Researcher: A protein surface that mixes charged and greasy side chains poses a chemical problem: a binder must bury the greasy parts while replacing the water it strips from the polar ones. Our target is arsenate reductase from an unclassified Xanthomonadales bacterium, and our binder is a nanobody.

Target: MRANDQPPVEMFGLEHCDTCKKARKWLATAGIAVRFSDYRQQPIAGEQLKAWGTELGWEALVNRSGTTWRNLLPQRQHPGTAAEYVLLVRENPSLLRRPILLVDGKVTLGFSHGLYEKLFA

Starting nanobody: QVQLVESGGGLVQAGGSLRLSCAASGSTFSISADGWYRQAPGKERELVAAITSPGRIKYADSVKGRFTISRDNAKNTVYLQMNSLKPEDTAVYYCNFDIFLRGDGDDYVNDYWGKGTPVTVSS

The two are predicted to dock like this:
């Protein structure tokens, strides 16, 4: 086992999420080691969520197109601060787009074979 | 439904330049990544350049230093500036977008492909 020769690949997601399972299988088949964290069980630190929201934009990070978002009280659908977004994600983990993949400190959201081929080619 | 429109290909002499464009239009969508691939006759399709996250750009070794990928987020358009072209760059060039489609379930990204734009570099 070679420590510290390669940057770690980290993935945040939900253990029972089919897309997360597919992403982990792709990485395993490609021989790429990944540290997976289920963010319902181990919530992502608020500072980390805010950093991602700033870097990517909250519209990219938070899924506003599904029923969970549409079922929020109307006032909750217009968050005015990063803290409000963090609270929404903590209360509704399914709102966070997933998997979240970190490679060399850069964040990629979602999974497809083509996307991961671009990342690791 | 998302549509990709490629442009900018054609015939050019070795040492010349071309700029390829690929615009994504259609229903509301979010782009996760985009890039350019190429396929020469009798060869497998290969990645040329990609933008996989903010500030993360990858190039094939054969084009590094000569080609530049960029994106105009307001227009959902990706560009490939190809300088110092060589006959070996002759291929059909395809743009590719990885786009989020759906809500509460798994967040799957679909690959969308352009129809291809031929580039021929004469010696």
């Amino acid at each position: 086992m070679r420590a510290n020769d390669q940057p770690p690949v980290e993935m945040f997601g939900l253990e029972h999420c089919d897309t997360c399972k597919k992403a982990r299988k792709w990485l395993a088949t490609a021989g790429i080691a990944v540290r997976f964290s289920d963010y319902r069980q181990q919530p992502i630190a608020g500072e980390q969520l805010k950093a991602w929201g700033t870097e990517l934009g909250w519209e990219a990070l938070v899924n506003r197109s599904g029923t969970t978002w549409r079922n929020l009280l109307p006032q909750r659908q217009h968050p005015g601060t990063a803290a409000e977004y963090v609270l929404l994600v903590r209360e509704n983990p399914s709102l966070l787009r997933r998997p979240i993949l970190l490679v060399d400190g850069k964040v990629t959201l979602g999974f497809s074979h083509g996307l991961y081929e671009k990342l690791f080619a | 439904q998302v549509q990709l429109v490629e442009s900018g290909g054609g015939l050019v002499q070795a040492g010349g330049s071309l700029r390829l464009s690929c615009a994504a239009s259609g229903s509301t969508f979010s782009i996760s990544a985009d890039g350019w691939y190429r396929q020469a006759p009798g060869k497998e399709r290969e990645l040329v350049a990609a933008i996989t996250s903010p500030g993360r750009i990858k190039y094939a070794d054969s084009v590094k230093g000569r080609f530049t990928i960029s994106r105009d987020n307001a227009k959902n358009t990706v560009y490939l500036q190809m300088n110092s072209l060589k006959p070996e760059d002759t291929a059909v060039y395809y743009c590719n977008f990885d786009i989020f489609l759906r809500g509460d379930g798994d967040d799957y990204v679909n690959d969308y492909w352009g129809k291809g734009t031929p580039v021929t570099v004469s010696s």

Modeller: All structures here are predicted, and every binding outcome is computed from them rather than measured. Numbering runs sequentially along each chain, without an antibody scheme. The starting nanobody, our initial working design, has no reliable docking position.

Researcher: The first candidate makes Thr52→Ala and Ser53→Met in CDR2, and Phe100→Gly in CDR3, with no known contacts to go on. What happens?

Modeller: The combination is expected to reduce affinity and is dropped. Its placement remains uncertain, so contacts offer no explanation.

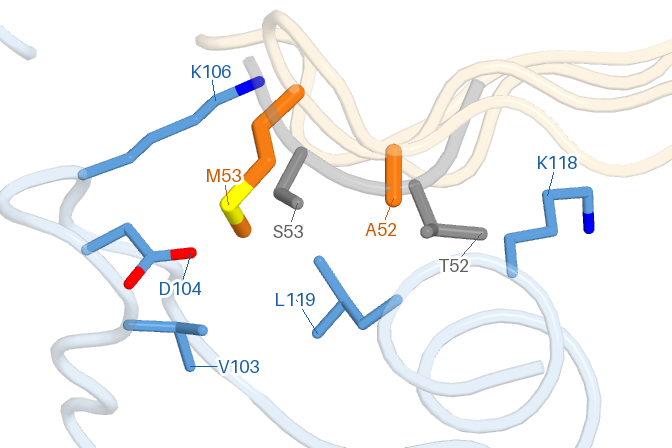
Ser53→Met and Thr52→Ala near target Lys106 and Leu119, with the old binder overlaid on the new pose, old side chains gray, new ones orange and target residues blue. Dashes in these pictures mark polar contacts in a single prediction; a bond that most other predictions lack is treated as absent in the text.

Researcher: What about Ser32→Ile in CDR1, Lys58→Asn in CDR2 and Gly103→Asp in CDR3, again without established contacts?

Modeller: These are expected to enhance affinity, and all enter the working design. A pose emerges: Ile32 rests against target Leu109 and Leu115, Asn58 grazes target Lys118 and Leu119, and Asp103 brushes target Ser65. Covering the leucine pair plausibly helps, though no edit can be credited alone.

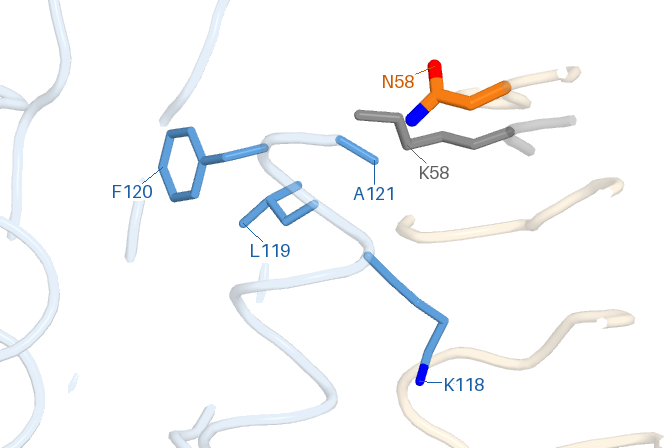
Lys58→Asn beside target Lys118, Leu119, Phe120 and Ala121.

Researcher: And Ile32→His, replacing the residue on that leucine pair?

Modeller: Histidine is expected to reduce affinity, so isoleucine stays. The pose becomes uncertain, probably because a polar ring suits this greasy patch poorly.

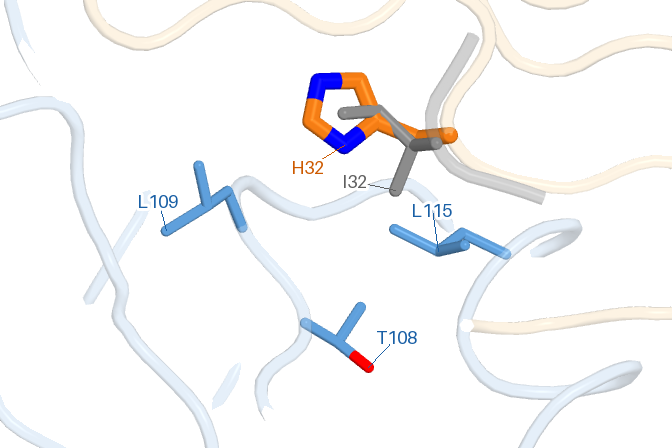
Ile32→His near target Thr108, Leu109 and Leu115.

Researcher: Next come Ser53→Arg and, in CDR3, Tyr108→Phe. The serine skims target Lys106, Val107 and Thr108; the tyrosine skims target Thr19 and Phe111.

Modeller: We discard the pair, which is expected to reduce affinity. No dependable pose remains. Arginine might be repelled by the target lysine, but the lost hydroxyl could also matter.

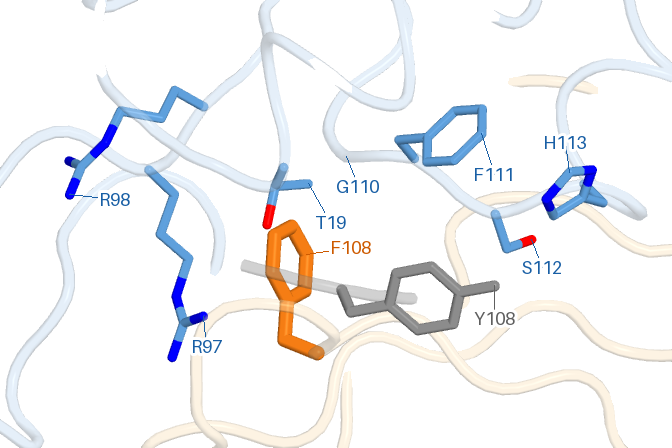
Tyr108→Phe, overlaid on the earlier pose, near target Thr19 and Phe111.

Researcher: How about Ile32→Thr, Ala33→Val and CDR3's Gly105→Ile? Ile32 covers the leucines, Ala33 grazes target Leu115 and Lys118, and Gly105 grazes target Asn63 and Ser65.

Modeller: They are expected to reduce affinity sharply and are rejected. The binder has no clear placement. Weaker hydrophobic cover or crowding at the two small positions could be responsible.

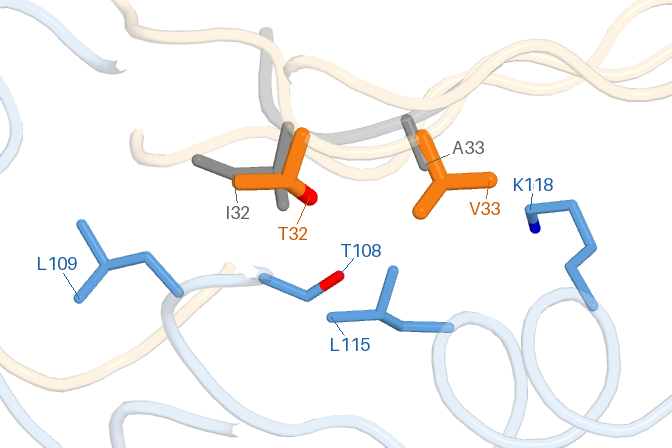
Ile32→Thr and Ala33→Val, overlaid on the earlier pose, near target Leu109, Leu115 and Lys118.

Researcher: Consider Asn96→Glu, Phe100→Val and Asp106→Gln in CDR3. Asn96 hydrogen-bonds to target Lys118, Phe100 lies against target Arg97, Leu109 and Gly110, and Asp106 makes a backbone hydrogen bond with that arginine.

Modeller: This set is also expected to reduce affinity greatly, and we leave it. The pose is unresolved. Valine probably cannot fill the ring's space, but three contacts are disturbed together.

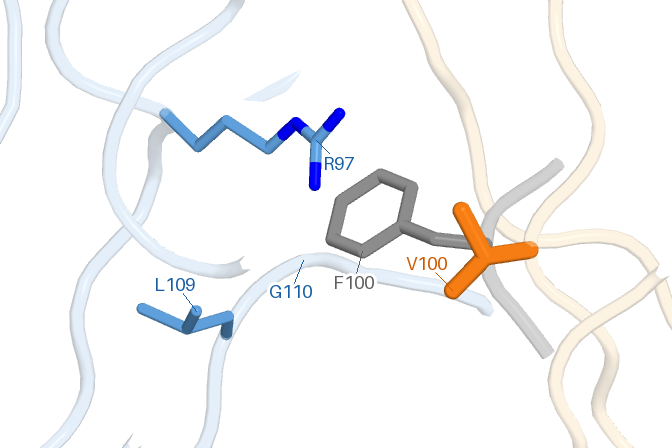
Phe100→Val near target Arg97, Leu109 and Gly110.

Researcher: What does Arg102→Leu do in CDR3? The arginine leans on target Glu59 and makes a backbone hydrogen bond with target Ser65.

Modeller: It is expected to enhance affinity greatly and joins the working design. Leucine keeps both contacts. Binder Asp107 gains a hydrogen bond to target Asn63 and binder Val109 settles on target Ser112, while binder Arg56 leaves target Leu119. A compact, uncharged side chain may help the whole loop seat itself.

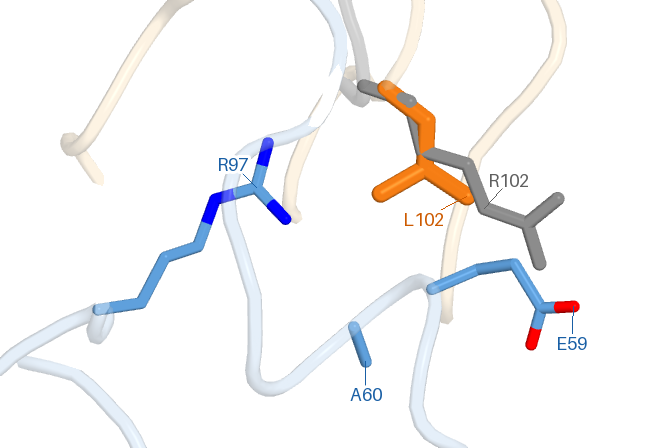
Arg102→Leu near target Glu59, Ala60 and Arg97.

Researcher: And Leu102→Phe, starting from those same Glu59 and Ser65 contacts?

Modeller: The ring is expected to reduce affinity substantially, so leucine remains. Phe102 only brushes target Ser65, and hydrogen bonds from binder Gly105 and Asp107 disappear. Shape seems to matter beyond greasiness.

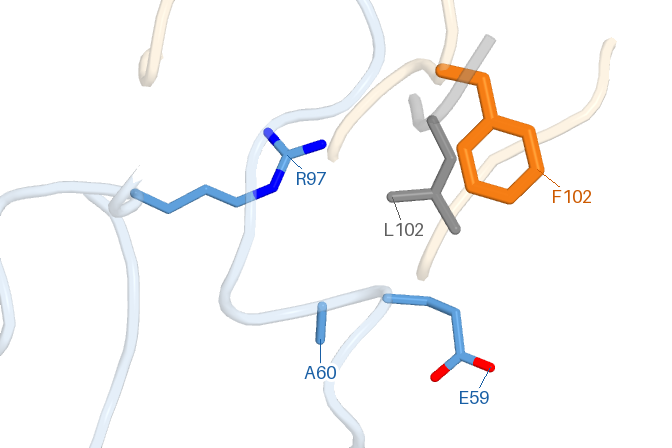
Leu102→Phe near target Glu59, Ala60 and Arg97.

Researcher: Asp111 in CDR3 hydrogen-bonds to target Ser112. What follows from Asp111→His?

Modeller: We keep aspartate, because the edit is expected to reduce affinity severely. Histidine makes only glancing contact with the serine, suggesting that a short carboxylate fits this hydroxyl better.

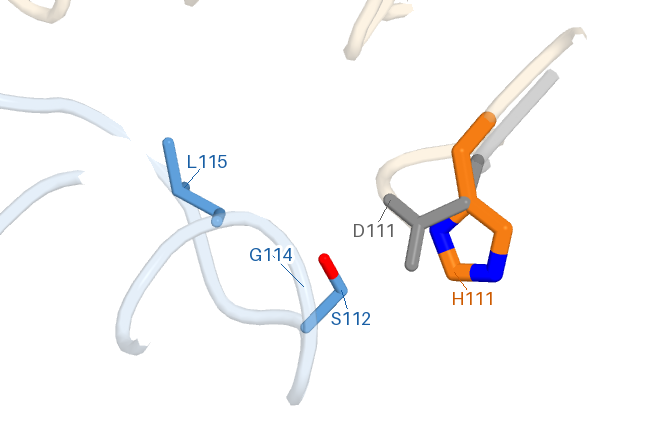
Asp111→His near target Ser112, Gly114 and Leu115.

Researcher: Take Ser30→Ile in CDR1 with Pro54→Gln in CDR2. The serine grazes target Ala60, and the proline grazes target Glu55, Lys106 and Val107.

Modeller: Together they are expected to enhance affinity, and both are carried forward. Ile30 sits on the alanine. Gln54 lies against target Glu55, Leu56 and Val107, with a backbone hydrogen bond to target Lys106. Longer side chains may close gaps here. Elsewhere, binder Tyr37 trades target Lys118 for a hydrogen bond to target Glu117, binder Leu47 meets that lysine, and binder Asn58 bonds to target Leu119's backbone, while binder Thr52 loses its packing.

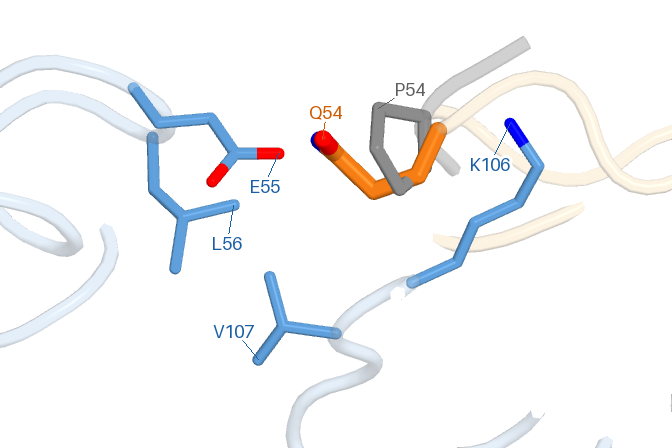
Pro54→Gln near target Glu55, Leu56, Lys106 and Val107.

Researcher: What about Gly55→Glu in CDR2, where glycine just reaches target Lys106?

Modeller: Affinity is expected to stay about level, and glycine remains. Glutamate likewise only skims the lysine, so the opposite charges apparently never pair. Binder Arg56 adds contact with target Val103, without evident benefit.

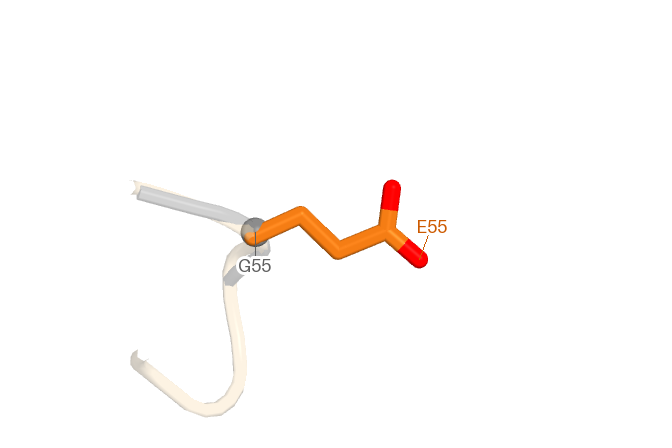
Gly55→Glu, with no target residue close enough to draw.

Researcher: And Asp106→Leu? The aspartate now lightly touches target Asn63 and Arg97.

Modeller: Little change in affinity is expected, so the working design stands. Leu106 makes a backbone hydrogen bond with the arginine, which needs no particular side chain.

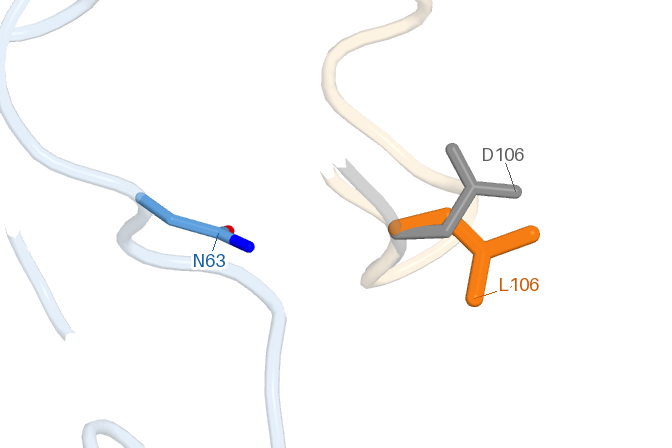
Asp106→Leu near target Asn63.

Researcher: Now Ile32→Val, Gln54→Pro and Asn58→Lys. Ile32 rests on target Leu115 and Gln54 holds the contacts just described. Asn58 bonds to the backbone of target Lys118 and Leu119 and touches target Ala121.

Modeller: The trio is expected to reduce affinity steeply and is set aside. Val32 still meets Leu115, and Lys58 bonds to the backbone of target Leu119 and Ala121. Pro54, however, keeps only faint contacts, and binder Tyr37 and Arg56 lose hydrogen bonds. CDR2 probably sits less well, though the edits cannot be separated.

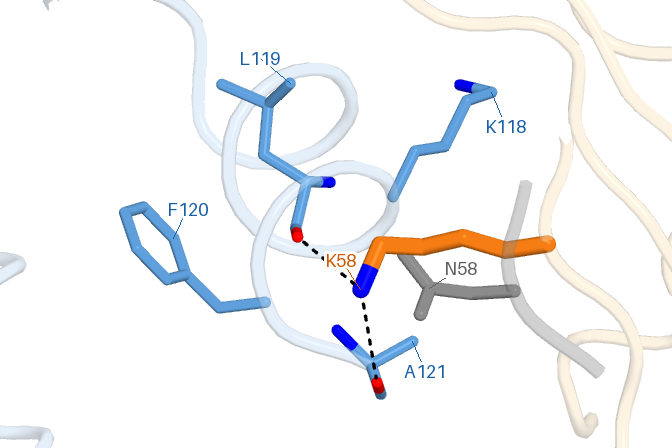
Asn58→Lys near target Lys118, Leu119, Phe120 and Ala121.

Researcher: How do Gly105→Met, Asp106→His and Asp107→Asn fare? Gly105 makes backbone hydrogen bonds with target Asn63 and Ser65, and Asp106 is in light contact. Asp107 bonds to Asn63 and forms salt bridges with target Arg97 and Arg98.

Modeller: They are expected to leave affinity roughly unchanged and are not adopted. Met105 rests on Ser65, His106 has no lasting contact, and Asn107 lies against Arg97. The contacts do not explain why losing those bonds costs so little.

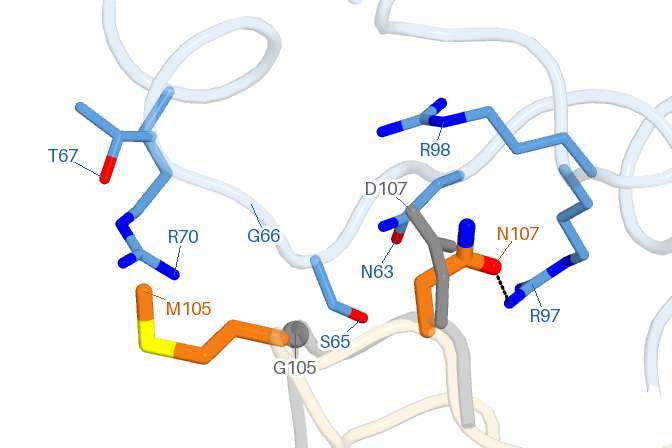
Asp107→Asn and Gly105→Met near target Asn63, Ser65, Arg97 and Arg98.

Researcher: In CDR1, what about Thr28→Ile and Ile32→Glu? Thr28 has no regular partner, while Ile32 covers target Leu115.

Modeller: This candidate is expected to reduce affinity heavily, so neither edit stays. Ile28 remains free, and Glu32 lies against target Leu109 and Leu115. Despite added packing elsewhere, binder Gln54 loses its backbone bond. Placing a charge on the leucines is the likely cost.

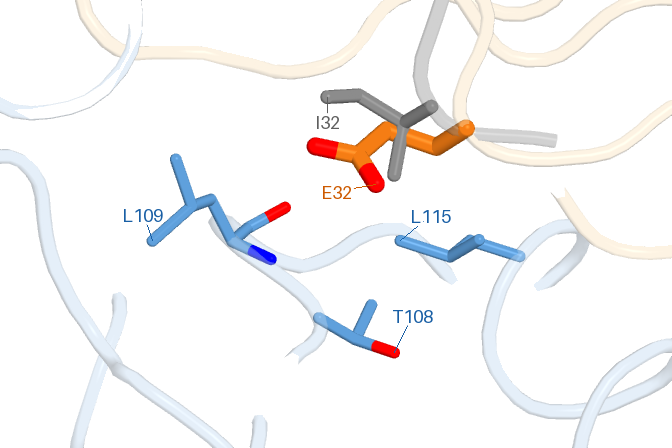
Ile32→Glu near target Thr108, Leu109 and Leu115.

Researcher: Suppose we pair CDR1's Gly35→Ile with Asp111→Glu. Gly35 grazes target Lys118, and Asp111 bonds to target Ser112.

Modeller: They are expected to reduce affinity drastically and are rejected. No trustworthy pose survives. Isoleucine may crowd the interface, or glutamate may overshoot the serine despite keeping the charge.

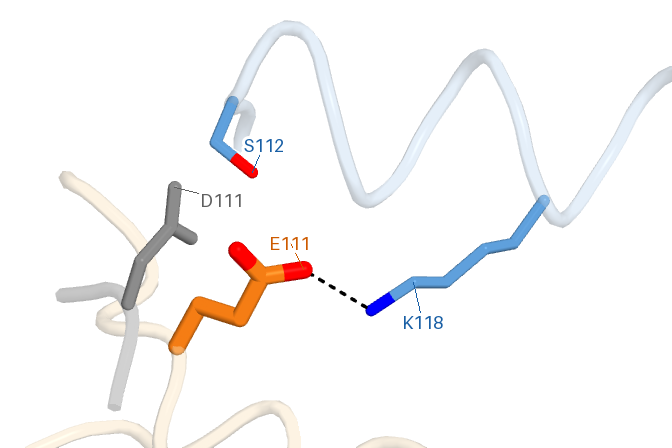
Asp111→Glu near target Ser112 and Lys118.

Researcher: What of Leu102→Tyr with Asp107→Tyr? Leu102 has its backbone bond with target Ser65, and Asp107 engages target Asn63 and both arginines.

Modeller: We pass over these, as they are expected to reduce affinity markedly. Tyr102 keeps the bond and meets target Glu59. Tyr107 lies against the arginines and bonds to target Asn63 and the backbone of target Ser94. Yet the salt bridges and binder Gly105's bond to Ser65 vanish, so the rings may distort the loop.

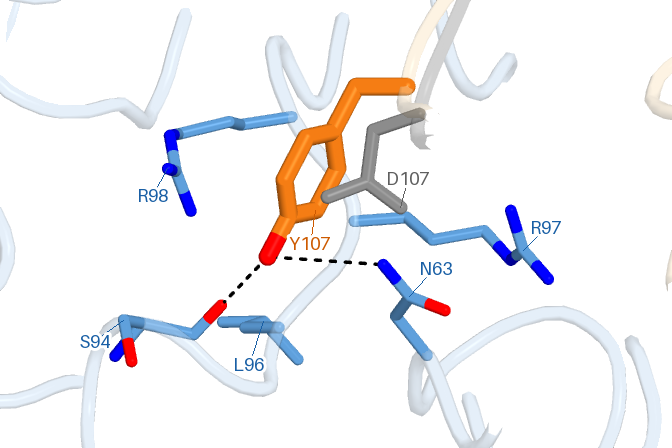
Asp107→Tyr near target Asn63, Ser94, Arg97 and Arg98.

Researcher: And Leu102→His alone, at that backbone contact with target Ser65?

Modeller: It is expected to reduce affinity, and leucine is retained. Histidine only skims target Glu59 and Ser65, while binder Asp107 loses its packing on target Asn63. As in the other candidates with a ring here, Gly105 loses its Ser65 bond, suggesting that rings displace the loop.

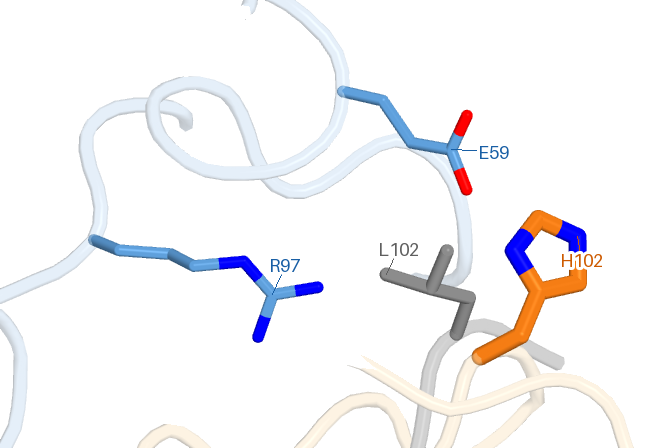
Leu102→His near target Glu59 and Arg97.

Researcher: Which design comes out best, and what does this target want?

Modeller: The best carries Ser30→Ile, Ser32→Ile, Pro54→Gln, Lys58→Asn, Arg102→Leu and Gly103→Asp. It has a confidently predicted interface, and its edits are expected to enhance affinity greatly over the start.

Final nanobody: QVQLVESGGGLVQAGGSLRLSCAASGSTFIIIADGWYRQAPGKERELVAAITSQGRINYADSVKGRFTISRDNAKNTVYLQMNSLKPEDTAVYYCNFDIFLLDDGDDYVNDYWGKGTPVTVSS

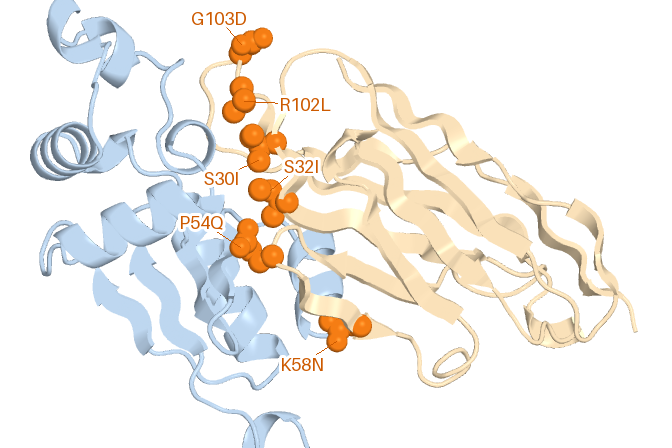
The final complex, with the target pale blue, the binder pale orange and side chains that differ from the start as orange spheres.

Modeller: The predictions favor aliphatic side chains at binder position 32, over target Leu115, and at 102, beside target Ser65, plus a short acid at 111 for target Ser112. Single edits support those choices. Combined edits support Ile30 on target Ala60, Gln54 against target Leu56 and Val107, Asn58 along the target's terminal backbone, and Phe100 across target Arg97, Leu109 and Gly110.

In the model, binder Leu47, Ala50, Asn96 and Asp98 surround target Lys118, with Asp98 pairing its charge, and binder Arg56 forms a salt bridge with target Asp104. Positions 55 and 106 appear tolerant, and Asp107's salt bridges may be dispensable. The predictions argue against polar or charged residues at 32, rings or arginine at 102, and replacing Asp111 with a larger side chain.